# Recognizing a mixed polar and nonpolar surface on the clz14 carrier domain

Where exposed nonpolar side chains lie among charges of both signs, a binder has to cover the hydrocarbon without depriving nearby polar groups of partners. That is the problem posed by this largely helical site on the carrier domain of squalestatin hexaketide synthase clz14, from Cochliobolus lunatus.

Target sequence: IIFAQEIAKRVAAFLMKGDKEDNALDTSLTLSQMGADSLVAIEIRNWWKQTFGMEISTLELNSPGQTFDSLGRLATKRL

Starting minibinder, 80 residues: MDAEELAELRQFLVELYAEARRKGLSDREFARPLAPRIKRFLSGVSDPAERRVVVRNTISILRELDGEAARLFREFMAQN

Structure prediction before any mutation:
């Protein structure tokens, strides 16, 4: 839960979205639904490894139904 | 650069180029914003050797799509 918002905020930053207010992002979205392209997926994979110290593939990141909520749970479970 | 990263880079370039063609953008209009986008990606790559590989692979893919776009991308990458 805590990580879901941080993951979503990082994706939004890579997309240059201007909503830098403290408003919560919709963590029920997928990377694709937020507008991430293939290059952003690589950037998030690299950030994920650097931030959480573990690997994730772009296939996992782009899995159908892989939301920021489920990514956050995944990060918590593996940590 | 591993196979997963290369595949994603290729997909990004192919889709972006296809969109540029649908919008009627010139090669210059396509390449101009691509260079800073790749530079931003490179800012997250710490290994200089890996940065060179990314640039080389980008140019190679662009040449397959459109040689003039590849030439313009190289020109814009050389700029600040």
């Amino acid at each position: 839960i805590i990580f879901a918002q941080e993951i979503a905020k990082r994706v939004a930053a890579f997309l240059m979205k201007g909503d830098k207010e403290d408003n919560a992002l919709d963590t029920s979205l997928t990377l694709s639904q937020m507008g991430a392209d293939s290059l952003v997926a690589i950037e998030i994979r690299n950030w994920w490894k650097q931030t959480f110290g573990m690997e994730i593939s772009t296939l996992e990141l782009n899995s159908p139904g892989q939301t920021f909520d489920s990514l956050g749970r995944l990060a918590t479970k593996r940590l | 650069m591993d196979a997963e990263e290369l595949a994603e880079l290729r997909q990004f370039l192919v889709e972006l180029y296809a969109e540029a063609r649908r919008k009627g953008l010139s090669d210059r209009e396509f390449a101009r914003p691509l260079a800073p986008r790749i530079k931003r990606f490179l800012s997250g790559v710490s290994d200089p050797a890996e940065r060179r590989v990314v640039v080389r692979n980008t140019i190679s893919i662009l040449r397959e799509l459109d040689g003039e776009a590849a030439r313009l991308f190289r020109e814009f990458m050389a700029q600040n």

All structures and changes in binding described here are computational predictions, not experimental observations.

The starting binder meets the target with two helices and its amino-terminal loop. The loop and first helix face a stretch of the target from Asp37 to Arg45, along with target Ser57 and Thr58. The second helix lies over target Leu39 and Glu43 and reaches target Phe14. Each round makes one substitution in the best design so far and is judged against that design.

## Round 1: E4D

Shortening Glu4 in the binder's first helix, E4D, is predicted to impair binding. The glutamate forms a salt bridge with target Arg45, lies against target Ser57 and Thr58, and makes hydrogen bonds to Thr58, including its backbone. The aspartate variant cannot be placed reliably, so its contacts are unknown. Since the charge is unchanged, lost reach is a plausible cause. Glu4 stays.

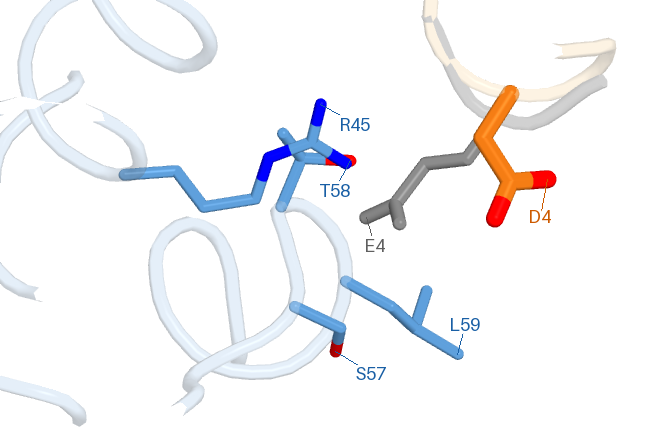
E4D beside target Arg45, Ser57, Thr58 and Leu59, with the old side chain gray, the new one orange and target residues blue. Throughout, dashed lines are the polar contacts of just the one model drawn; the description keeps to bonds found in a majority of the models.

## Round 2: F12V

With F12V, farther along the same helix, predicted binding is much weaker. Binder Phe12 rests against target Asp37 and Leu39, where a loop runs into a helix. No dependable arrangement emerges for valine, but this small, branched side chain probably cannot cover the leucine as a broad ring does, and it is also less suited to a helix. Phe12 is kept.

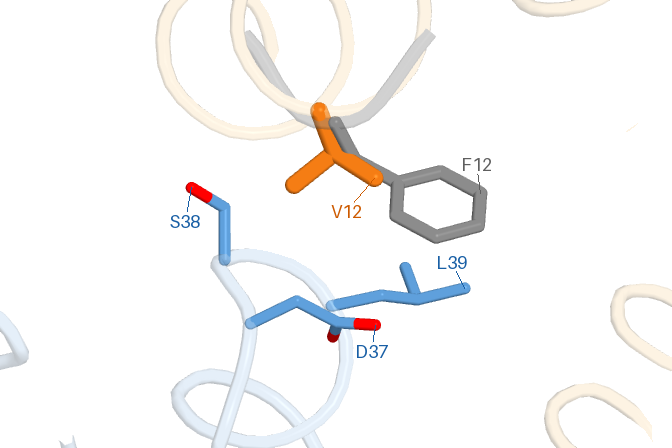
F12V near target Asp37, Ser38 and Leu39, with the variant superimposed on the earlier design's pose.

## Round 3: E5N

The E5N variant is expected to be a much stronger binder. Glu5, in the binder's first helix, lies against target Ile42 and Arg45 and forms a salt bridge with the arginine. Asparagine keeps the Ile42 contact and hydrogen-bonds to Arg45 instead. Elsewhere, binder Glu4 loses its packing against target Thr58, binder Glu8 its hydrogen bond to that threonine, and binder Arg40 its packing against target Phe14.

These contacts do not readily explain the gain. One possibility is that binder Asp2 and Glu4 already satisfy the charge of target Arg45, so a neutral amide relieves repulsion among the acids while remaining a polar partner. E5N is carried forward.

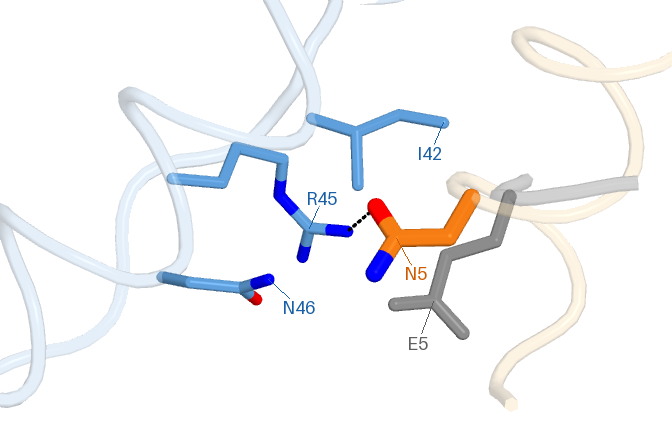
E5N with target Ile42, Arg45 and Asn46.

## Round 4: D2T

In the binder's amino-terminal loop, D2T is predicted to be strongly deleterious. Binder Asp2 forms a salt bridge with target Arg45. The position of the threonine variant is uncertain, but a neutral hydroxyl cannot supply an ion pair, which suggests that charge matters here. Asp2 remains.

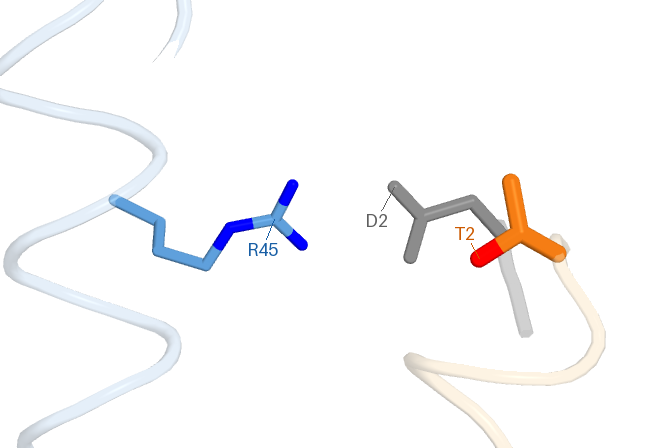
D2T and target Arg45, with the variant overlaid on the earlier design's pose.

## Round 5: N5Y

The predicted effect of N5Y is large and negative. Binder Asn5 sits against target Ile42 and hydrogen-bonds to target Arg45, whereas the tyrosine variant has no well-defined bound structure. Tyrosine can form hydrogen bonds too, but its hydroxyl lies beyond a ring that may be too bulky for this space. Asn5 is retained.

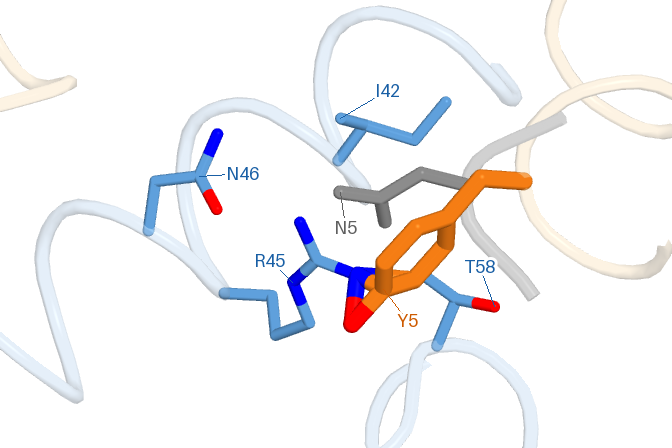
N5Y among target Ile42, Arg45, Asn46 and Thr58.

## Round 6: E8L

E8L, which exchanges an acid for a hydrocarbon in the first helix, is predicted to improve binding. Binder Glu8 hydrogen-bonds to target Ser38 and contacts target Ile42 and Thr58. Leucine gives up the hydrogen bond and the threonine, settling against target Ser38, Ala41 and Ile42. Binder Asn5 also gains a hydrogen bond to target Asn46, while binder Asp2 comes close to the like charge of target Glu55.

The alanine and isoleucine offer a nonpolar patch, which leucine can probably cover without the cost of stripping water from a carboxylate. The best design so far now carries E5N and E8L.

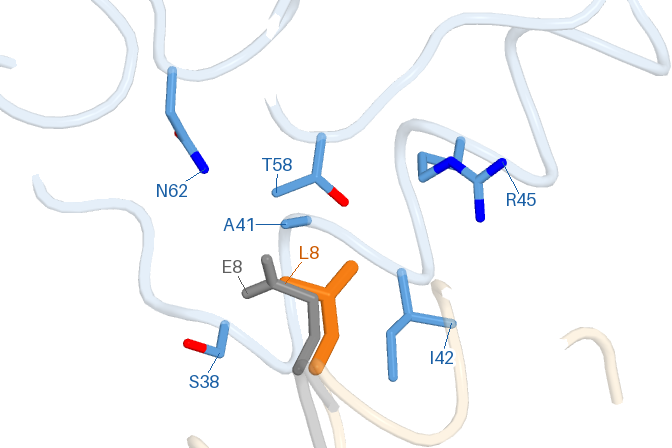
E8L with target Ser38, Ala41, Ile42, Arg45, Thr58 and Asn62.

## Round 7: L8D

Predicted binding is much weaker with L8D. Binder Leu8 covers target Ser38, Ala41 and Ile42, and no trustworthy placement is found for the aspartate variant. A short acid would bring charge to this patch with little hydrocarbon to cover it, a likely source of the penalty. Leu8 stays.

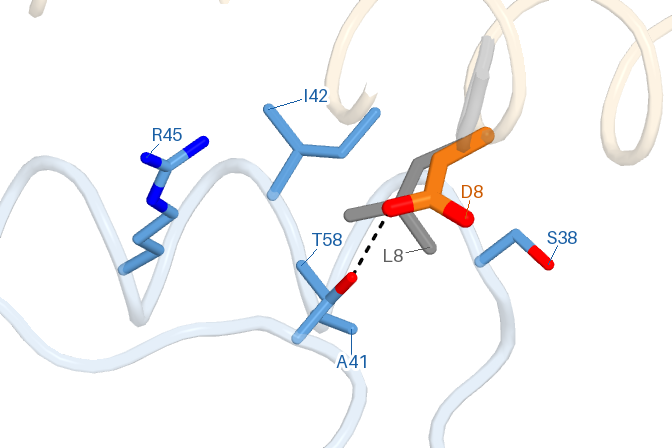
L8D beside target Ser38, Ala41, Ile42, Arg45 and Thr58.

## Round 8: Q11N

Q11N is predicted to be essentially neutral. Gln11, in the binder's first helix, both rests against target Ser38 and hydrogen-bonds to it. The shorter asparagine keeps only the hydrogen bond, which suggests that the extra packing contributes little. With no clear advantage to the substitution, Gln11 is kept.

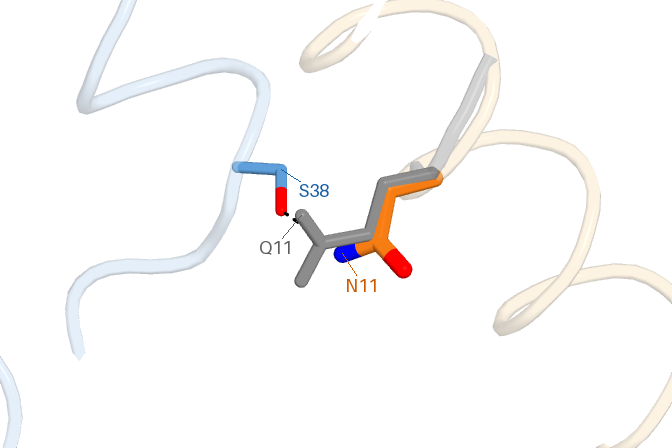
Q11N next to target Ser38.

## Round 9: N5W

The N5W variant is expected to be a far weaker binder. In the best design so far, binder Asn5 touches target Ile42 and hydrogen-bonds to target Arg45 and Asn46. How the tryptophan variant would sit is unresolved. Taken with tyrosine, the result suggests that a large ring cannot stand in for a compact amide able to both donate and accept hydrogen bonds. Asn5 remains.

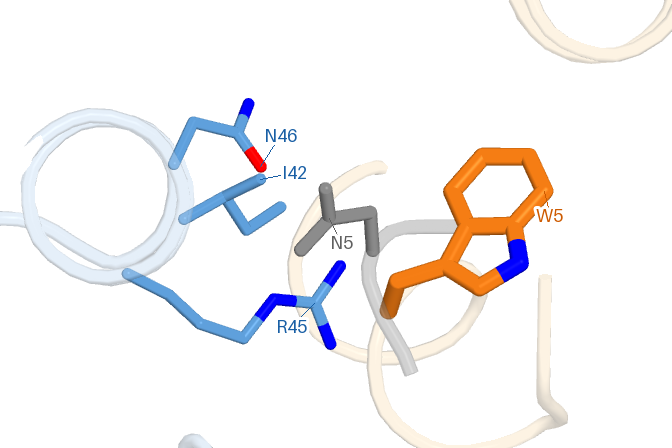
N5W with target Ile42, Arg45 and Asn46.

## Round 10: D2H

D2H is predicted to impair binding severely. Binder Asp2 pairs with target Arg45, although it also lies near target Glu55. Histidine makes no lasting contact with the target. Binder Glu4 also loses its packing against target Arg45 and Ser57, and binder Asn5 its hydrogen bond to target Asn46.

On the second helix, binder Arg40 gains contact with target Phe14 and a salt bridge to target Glu43, evidently without compensating. As with threonine, losing the ion pair to target Arg45 seems costly, even though it removes a possible repulsion. Asp2 is retained.

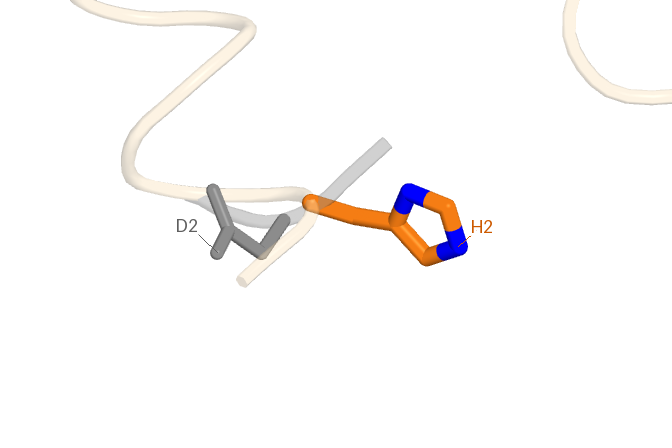
D2H with the old binder superimposed on the new pose and no target residue near enough to draw.

## Round 11: R37H

On the binder's second helix, R37H has a strongly negative predicted effect. Binder Arg37 lies along target Leu39 and forms a salt bridge with target Glu43. The variant's contacts cannot be assigned with confidence, but histidine is shorter and mostly uncharged at neutral pH, so it probably cannot do both jobs. The arginine stays.

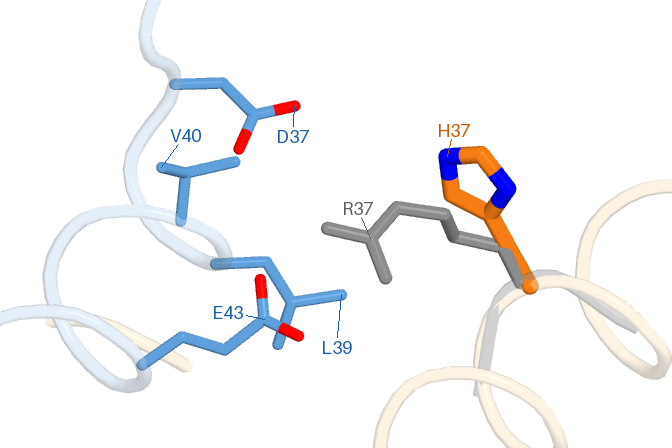
R37H overlaid on the earlier design's pose, with target Asp37, Leu39, Val40 and Glu43.

## Round 12: R37I

Placing a nonpolar residue at the same position, R37I, is predicted to be highly deleterious. No reliable complex is obtained. Isoleucine might in principle replace the arginine's contact with target Leu39, but it offers no charge to target Glu43, so hydrocarbon alone appears insufficient. Binder Arg37 is kept.

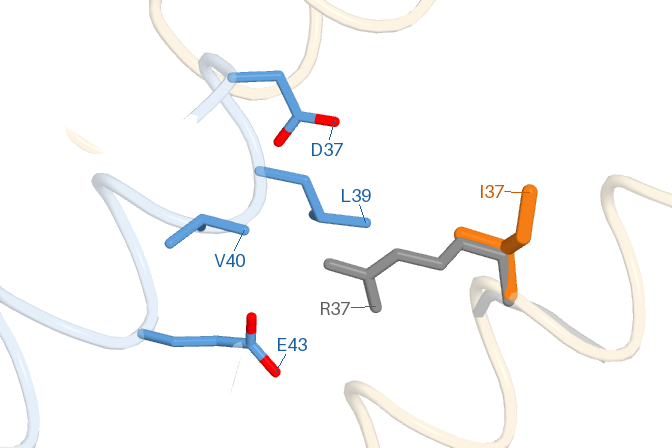
R37I near target Asp37, Leu39, Val40 and Glu43, with the variant placed on the earlier design's pose.

## Round 13: E4L

With E4L, predicted binding is far weaker. Binder Glu4 lies against target Arg45 and Ser57, pairs with the arginine's charge and hydrogen-bonds to the backbone of target Thr58. Leucine only grazes target Thr58 and Leu59, and binder Asn5 loses its hydrogen bonds to target Arg45 and Asn46.

New backbone hydrogen bonds link binder Leu8 and Phe12 with target Ser38, and binder Asp2 is no longer close to target Glu55, but these changes do not make up the loss. Read alongside E4D, this suggests that the position needs both the charge and the length of glutamate. Glu4 remains.

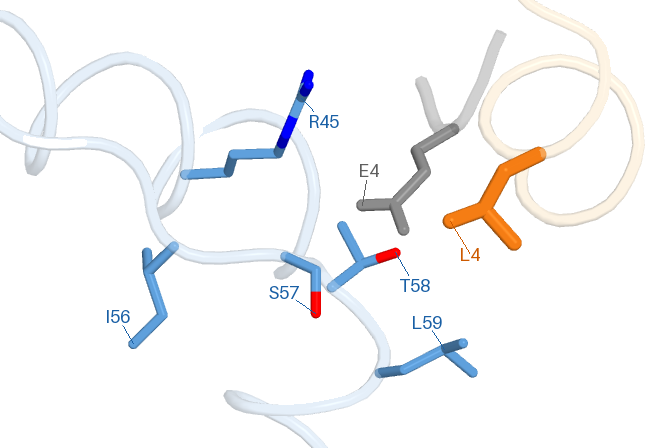
E4L among target Arg45, Ile56, Ser57, Thr58 and Leu59.

## Round 14: L8N

L8N is predicted to impair binding. Like binder Leu8, asparagine contacts target Ser38 and Ile42, but it leaves target Ala41 and instead touches and hydrogen-bonds to target Thr58. Binder Asn5 loses its bond to target Asn46, and binder Asp2 no longer sits near target Glu55. The new hydrogen bond apparently does not repay these losses in coverage and bonding. Leu8 is retained.

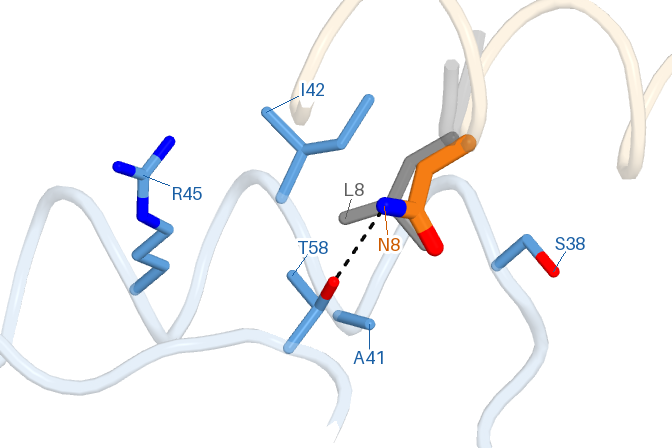
L8N with target Ser38, Ala41, Ile42, Arg45 and Thr58.

## Round 15: R37E

The charge reversal R37E is expected to give a much weaker binder. Where binder Arg37 covers target Leu39 and pairs with target Glu43, the variant has no convincing bound position. Glutamate would face both Glu43 and Asp37 of the target, so repulsion probably adds to the loss of the salt bridge. The arginine is kept.

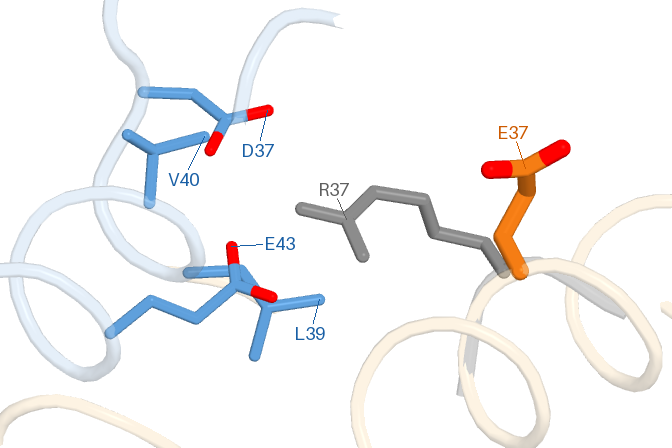
R37E superimposed on the earlier design's pose, beside target Asp37, Leu39, Val40 and Glu43.

## Round 16: L8V

The predicted effect of L8V is negative. Valine keeps binder Leu8's contacts with target Ser38 and Ile42 but touches target Thr58 in place of Ala41. Binder Gln11 loses its hold on target Ser38, and binder Phe41 its contact with target Leu39, while binder Arg37 gains a salt bridge to target Asp37. Nonpolar character alone seems insufficient, and leucine's reach and shape may help seat the neighboring residues. Leu8 stays.

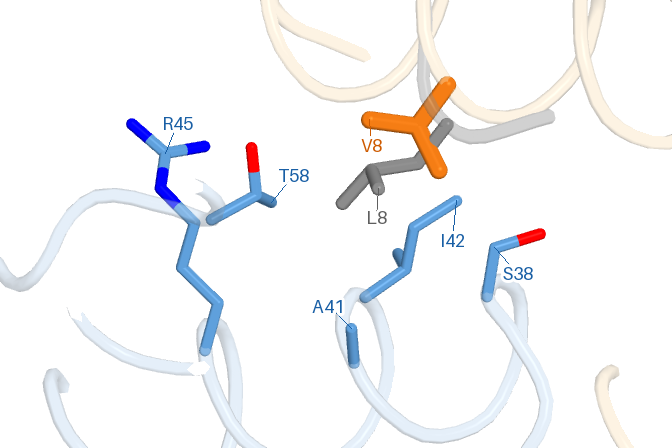
L8V beside target Ser38, Ala41, Ile42, Arg45 and Thr58.

## The design with E5N and E8L

The best design overall carries E5N and E8L, and it is expected to be a much stronger binder than the starting design. Its interface is modelled with confidence.

Final sequence: MDAENLALLRQFLVELYAEARRKGLSDREFARPLAPRIKRFLSGVSDPAERRVVVRNTISILRELDGEAARLFREFMAQN

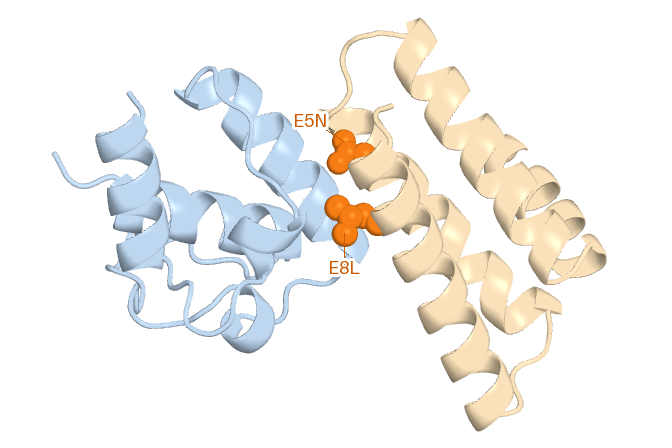
The whole final complex, with the target pale blue, the binder pale orange and the side chains that differ from the start as orange spheres.

## What this target wants from a binder

Around target Arg45, the predictions favor an acid at binder position 2, a full-length glutamate at position 4 that also reaches the backbone of target Thr58, and a compact neutral amide at position 5 that bonds to target Arg45 and Asn46. Over target Ala41 and Ile42 they favor leucine at binder position 8, ahead of valine and the polar or acidic alternatives tried. At binder position 11, glutamine and asparagine serve about equally as partners for target Ser38.

Around target Leu39, the predictions favor a broad ring at binder position 12 and an arginine at binder position 37 that combines packing with a salt bridge to target Glu43. Binder Phe41 adds cover over target Leu39, Ile42 and Glu43, and binder Arg40 reaches the backbone of target Phe14 and lies against Met16, although neither position is tested by substitution.

The changes to avoid, on these predictions, are removing the acid at binder position 2 or 4, shortening the side chain at 4, 8 or 12, placing a large aromatic ring at 5, putting an acid at 5 or 8, and giving up the long, positively charged side chain at 37.